# Side-chain swaps in a minibinder against a Bacillota cell wall assembly protein

The starting design was a 67-residue minibinder that laid its second helix across a largely helical face of the target, a cell wall assembly protein from Bacillota, while two strands reached nearby loops.

Target sequence: MKIDEKTSVKPFPSDERIAWFEQSYRIKLPQSYIDFLKKYNGATPITNVLKIDRQEYVIERFLCLLDNPKEHSVDGWYDLTSVLTQLDGRLIDDEELIGMNIIPIAAMFAGDFICLDFRNSENPEIVIWDHEESEELEPATTVIASSFEEFLTMLS

Starting design: KKWVYFYREYEDEEEMEEVIEEIKELVKDEDDFEHIADMVRYHYDIQDMFGLPYRFYTNIEVDDDNQ

This is the structural model for those sequences.
């Protein structure tokens, strides 16, 4: 896995900002993803192809965690909270859910997202969320990795 | 304590602030209230920036004797 580090978005998120995100959505981000955010915040992978069952998916960029998305005319569209707000109830399959359990972390060119999926474990799987097939309270997802670390090894 | 689902729509910043005042009446813990108020304002800024509907929903922890 290779990341174009020059595409990282500054400022990098503080521990306080990460804790705010975790508290807001009632989740605990994997440490490997936190480390990734603090090093590469919103960067574009050079190794951006994901091959699954003879299908190729191309990652546009990772999402970023910003203090104030409104101050970033382009990168603000790719903030973690901005994407959560945009996708809204199409990420939720239980109207009684406290917090969130599907968290987008990378944008794909086709309008789909790579997400952390907490629905079955506090140690989240990695899924593709399908924007065409997902509906309110009916997220359409496909599991692609058992951890963020594994997902990164799959990029070529 | 128990969790209640909170959902509101609003048309502008003034109505958003009224929603925050309503949340203040529901949430006893001042730190919890201030965090939720930050979330409402943060989501409002995103909604305003991207032309999205002005709405907010969350689950709020309340005491059993309030509702």
């Amino acid at each position: 896995m290779k990341i174009d580090e020059k595409t990282s978005v500054k400022p990098f998120p503080s521990d306080e900002r990460i804790a705010w995100f975790e508290q807001s959505y009632r989740i605990k981000l994997p440490q490997s993803y936190i480390d990734f955010l603090k090093k590469y915040n919103g960067a574009t992978p050079i190794t951006n192809v994901l091959k699954i069952d003879r299908q190729e998916y191309v990652i546009e960029r990772f999402l970023c965690l910003l203090d104030n998305p409104k101050e970033h005319s382009v990168d603000g569209w790719y903030d973690l909270t901005s994407v959560l707000t945009q996708l809204d109830g199409r990420l939720i399959d239980d109207e009684e859910l406290i917090g969130m359990n599907i968290i987008p972390i990378a944008a794909m060119f086709a309008g789909d997202f790579i997400c952390l999926d907490f629905r079955n474990s506090e140690n989240p799987e990695i899924v593709i969320w399908d924007h065409e097939e997902s509906e309110e309270l009916e997220p359409a997802t496909t599991v692609i990795a058992s951890s963020f670390e594994e997902f990164l090894t799959m990029l070529s | 304590k128990k969790w209640v689902y909170f959902y509101r729509e609003y048309e502008d910043e003034e109505e958003m602030e009224e929603v925050i005042e309503e949340i203040k009446e529901l949430v006893k813990d001042e730190d919890d209230f201030e965090h939720i108020a930050d979330m409402v304002r943060y989501h409002y800024d995103i909604q305003d920036m991207f032309g999205l509907p002005y709405r907010f929903y969350t689950n709020i922890e309340v005491d059993d004797d309030n509702q």

Along the binder's helix, His35, Tyr42 and His43 made hydrogen bonds, and Ile46, Met49 and Phe50 supplied nonpolar contact. On its second strand, Arg55 and Tyr57 both met the target's Asp88. All structures, and all verdicts on binding, came from computation rather than experiment. Each candidate was made from and compared with the baseline, the best design up to that point.

1. I46Y with R55M ranked far worse. In the baseline, Ile46 had nestled against the target's Thr81, Ser82 and Thr85, and Arg55 had formed a salt bridge with Asp88. The candidate could not be placed reliably. Tyrosine may have been too bulky between the helices, but the two effects could not be separated.

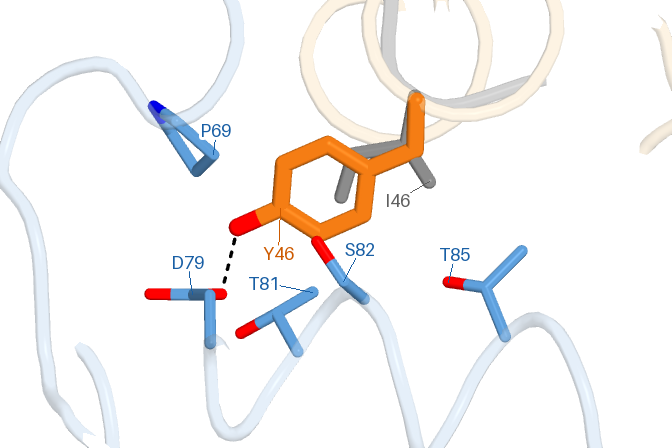
I46Y near the target's Thr81, Ser82 and Thr85, with the old side chain gray, the new one orange and target residues blue. Only one of the repeated predictions is pictured each time, with dashes for its possible hydrogen bonds; the description keeps to bonds found in a majority of the models.

2. H35N alone brought a large predicted loss. His35 had rested against the target's Trp20, Gln23 and Ser24, hydrogen bonding to both the side chain and backbone of Ser24. No dependable pose emerged with asparagine, which can also hydrogen bond but probably lacked the ring's reach and flat surface.

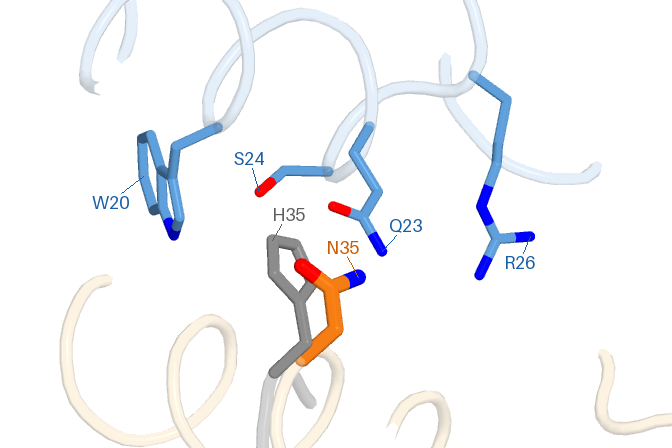
H35N beside the target's Trp20, Gln23 and Ser24.

3. Predicted binding was weaker with D48N and Y57E. The swaps removed the charge that had paired Asp48 with the target's Lys70, and the tyrosine that had hydrogen bonded to its Asp88. Glutamate might have repelled Asp88, though the candidate's position was uncertain and neither swap was isolated.

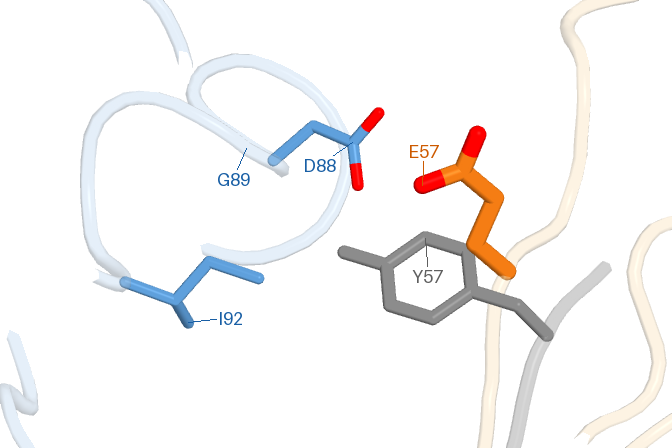
Y57E with the target's Asp88, Gly89 and Ile92.

4. Y5F and N59M together gave a large predicted gain. On the first strand, Phe5 settled against the target's Glu95, which tyrosine had only grazed. On the second, Met59 kept the contact with the target's Ile98 and added a backbone hydrogen bond to Arg26. The binder's Arg55 also gained a salt bridge to Glu136. Less polar side chains may have suited the loop around Ile98, but neither swap could be credited alone. Both entered the baseline.

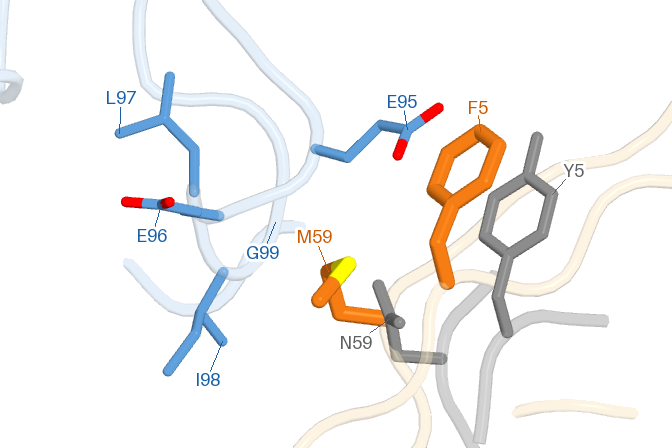
N59M and Y5F along the target loop from Glu95 to Gly99.

5. R55F made predicted binding much weaker. Arginine had bridged to the target's Asp88 and Glu136, whereas phenylalanine scarcely reached Asp88. The binder's Leu52 also lost its hold on Thr85 and Gln86. A nonpolar ring seemed a poor partner for this acidic patch.

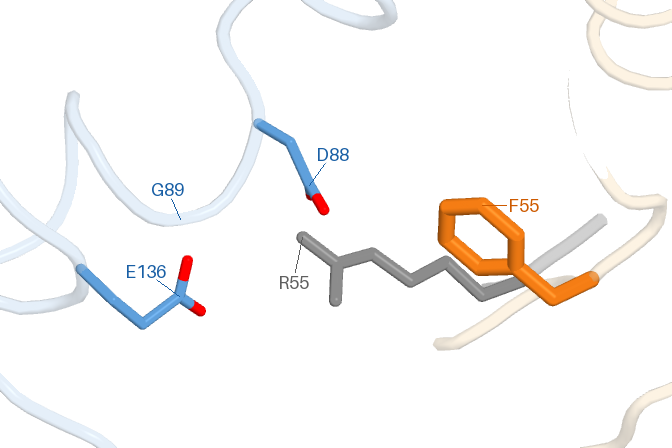
R55F near the target's Asp88 and Glu136.

6. The candidate carrying Y57S ranked worse. Tyr57 had hydrogen bonded to the target's Asp88 and leaned on Ile92, while serine made no lasting contact. It was probably too short to span the gap from the strand.

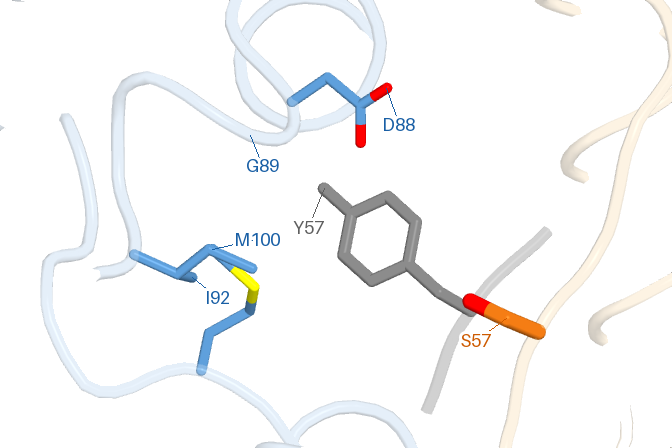
Y57S with the target's Asp88, Ile92 and Met100.

7. A large predicted loss followed H35L with R55V, and no trustworthy pose was found. Leucine could not reproduce the hydrogen bonds from His35 to the target's Ser24, nor valine the salt bridges to Asp88 and Glu136. Either nonpolar replacement might have been responsible.

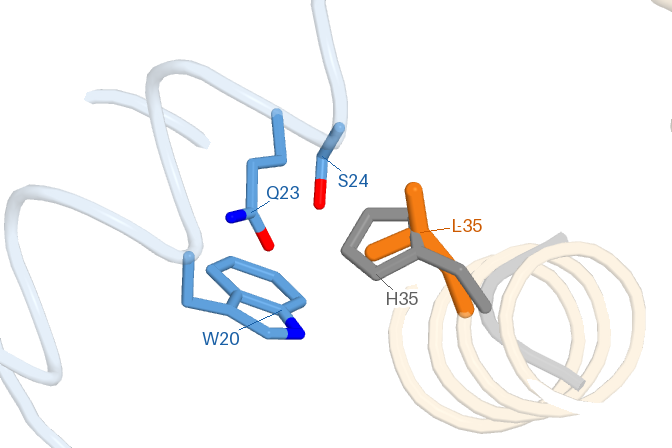
H35L beside the target's Trp20, Gln23 and Ser24.

8. Combining H35N and I46Y ranked far worse. The swaps altered the helix where it had met the target's Ser24 and, farther along, Thr81, Ser82 and Thr85, and the resulting placement was unreliable. Since H35N had caused a large loss by itself, this said little about tyrosine at position 46.

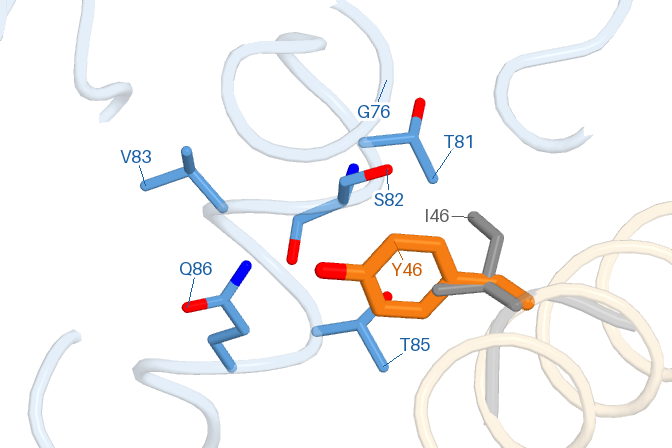
I46Y, laid onto the earlier design's pose, near the target's Thr81, Ser82 and Thr85.

9. With F5W and F50P, predicted binding was weaker. Trp5 traded contact with the target's Glu95 for the nonpolar Ile92, Leu97 and Met100. Pro50 still touched the target's Trp77 but no longer Ser82. Proline lacks a backbone amide hydrogen and may have distorted the end of the helix, so the tryptophan's own effect remained unknown.

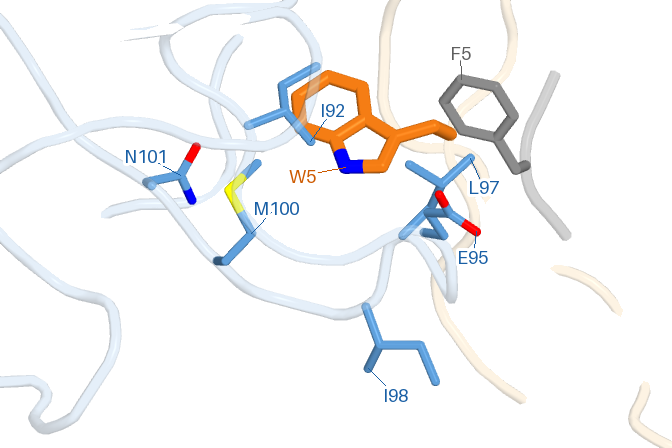
F5W among the target's Ile92, Glu95, Leu97 and Met100.

10. Y57R ranked better. Arginine gave up tyrosine's hydrogen bond to the target's Asp88 and only brushed Ile92 and Glu95. The binder's Phe5 gained contact with Glu96, but its Arg55 lost the bridge to Glu136 and its Met59 the bond to Arg26. These contacts did not explain the gain, although a positive charge may have suited the acidic loop. Y57R was carried forward.

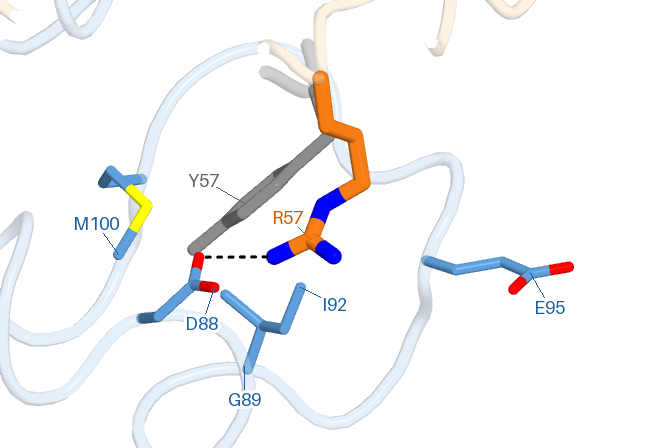
Y57R with the target's Asp88, Ile92 and Glu95.

11. R55E left predicted binding about the same. A salt bridge with the target's Asp88 gave way to two negative charges close together, so that bridge was apparently dispensable in this baseline. Set against R55F, the result suggested that a long, polar side chain mattered more than its charge. The baseline kept Arg55.

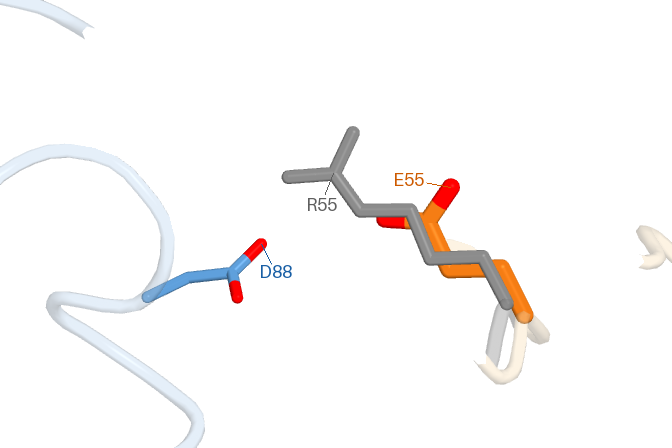
R55E next to the target's Asp88.

12. Predicted binding was stronger with Y42H. In the middle of the helix, Tyr42 had hydrogen bonded to the target's Arg17 and the backbone of Leu66. Histidine gave those up, stayed against Trp20, Pro69 and Thr81, and formed a hydrogen bond to Thr81. The smaller polar ring may have fitted this site more comfortably, and it joined the baseline.

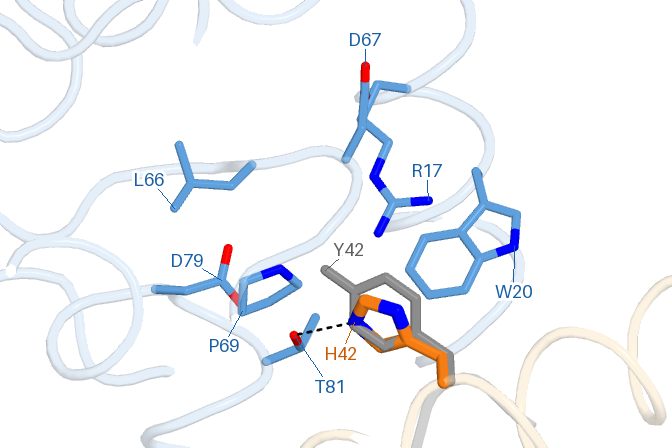
Y42H among the target's Arg17, Trp20, Pro69 and Thr81.

13. H35T paired with F50R ranked far worse, leaving no credible pose. Threonine was probably too short to replace His35 at the target's Ser24, and arginine put a charge where Phe50 had lain against Trp77 and Ser82. How much each contributed was unresolved.

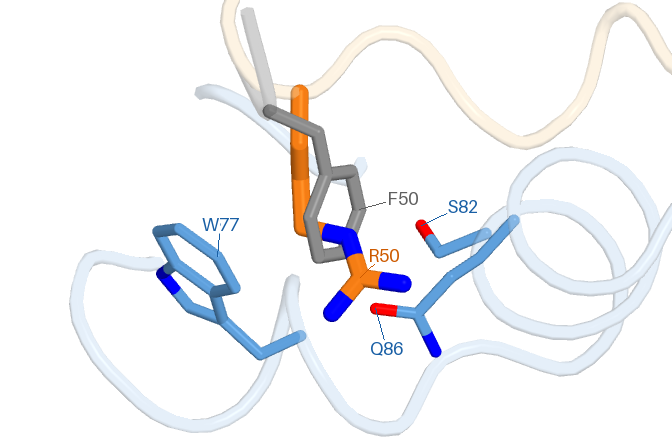
F50R, laid onto the earlier design's pose, near the target's Trp77, Ser82 and Gln86.

14. R57S produced a large predicted loss. In this baseline, Arg57 hydrogen bonded to the backbone of the target's Glu95 and Leu97. Serine held no stable contact, and the binder's Phe5 lost touch with Glu96. As with Y57S, the likely problem was insufficient reach.

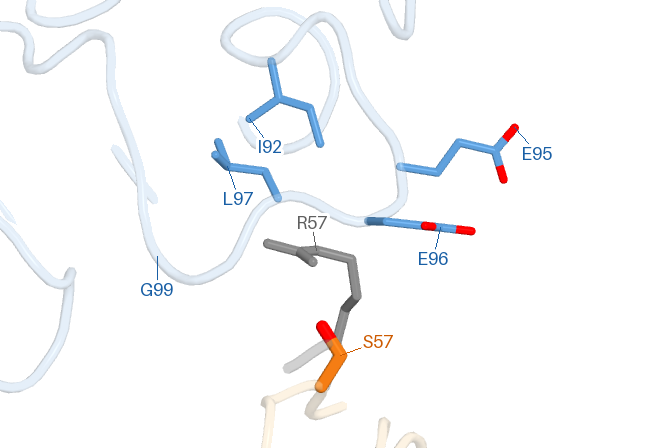
R57S with the target's Glu95, Glu96 and Leu97.

15. H43L and M59R together weakened predicted binding. Leucine lost the hydrogen bond from His43 to the target's Tyr25 and merely skimmed Tyr25 and Thr85. Arg59 kept contact with the target's Ile98, but lost Glu96 and sat near the positive Arg26. The missing bond, charge repulsion or both could have accounted for the result.

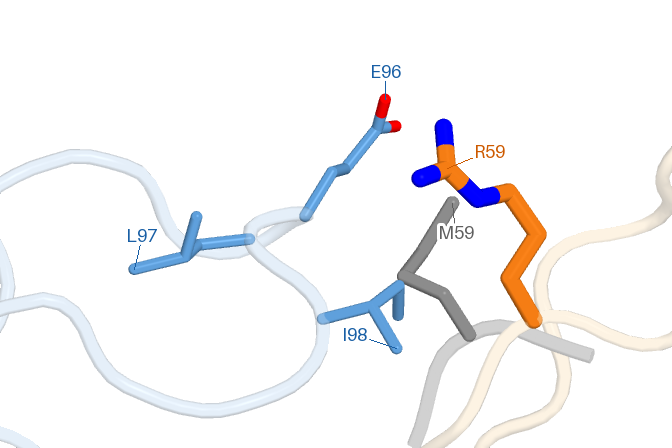
M59R beside the target's Glu96, Leu97 and Ile98.

16. R55P ranked far worse. The salt bridge with the target's Asp88 shrank to a glancing contact, and the binder's Met59 parted from Glu96. Because glutamate had been tolerated without that bridge, a likelier cause was proline disturbing the strand or removing a long, polar side chain.

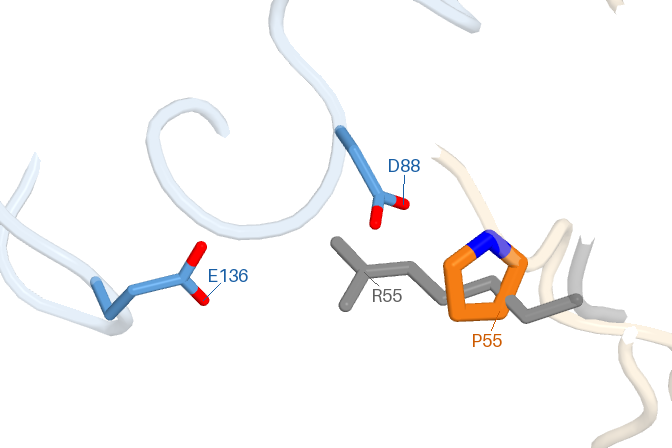
R55P near the target's Asp88 and Glu136.

The best design overall was candidate 12, which carried Y5F, Y42H, Y57R and N59M. It ranked far better than the starting design, and its interface was predicted with confidence.

Final design: KKWVFFYREYEDEEEMEEVIEEIKELVKDEDDFEHIADMVRHHYDIQDMFGLPYRFRTMIEVDDDNQ

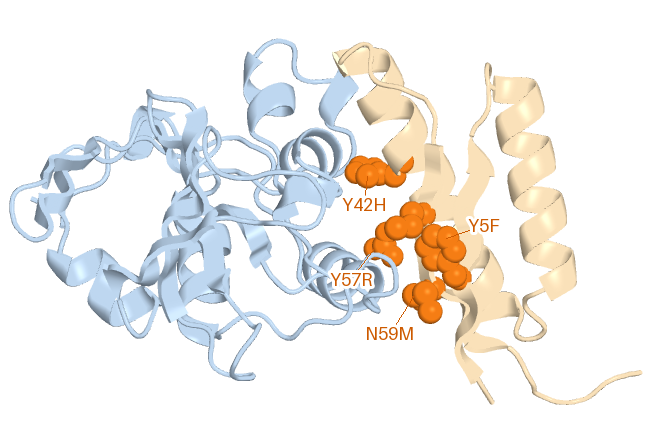
The whole final complex, with the target pale blue, the binder pale orange and the side chains that differ from the start as orange spheres.

Against this target, the predictions favored a helix combining polar rings with nonpolar contact. The clearest preferences were histidine at binder position 35, bonded to the target's Ser24, and histidine over tyrosine at 42, bonded to Thr81. The binder's His43 at Tyr25, Ile46 against Thr81, Ser82 and Thr85, and Phe50 against Trp77 also carried the interface, though they were changed only alongside other swaps.

On the binder's strands, the predictions favored nonpolar Phe5 and Met59, as a pair, against the target's Glu96 and Ile98, and a long side chain at 57, preferably arginine reaching the loop backbone. Position 55 accepted a long, charged residue of either sign. The clearest things to avoid were asparagine at 35, serine at 57, and phenylalanine or proline at 55.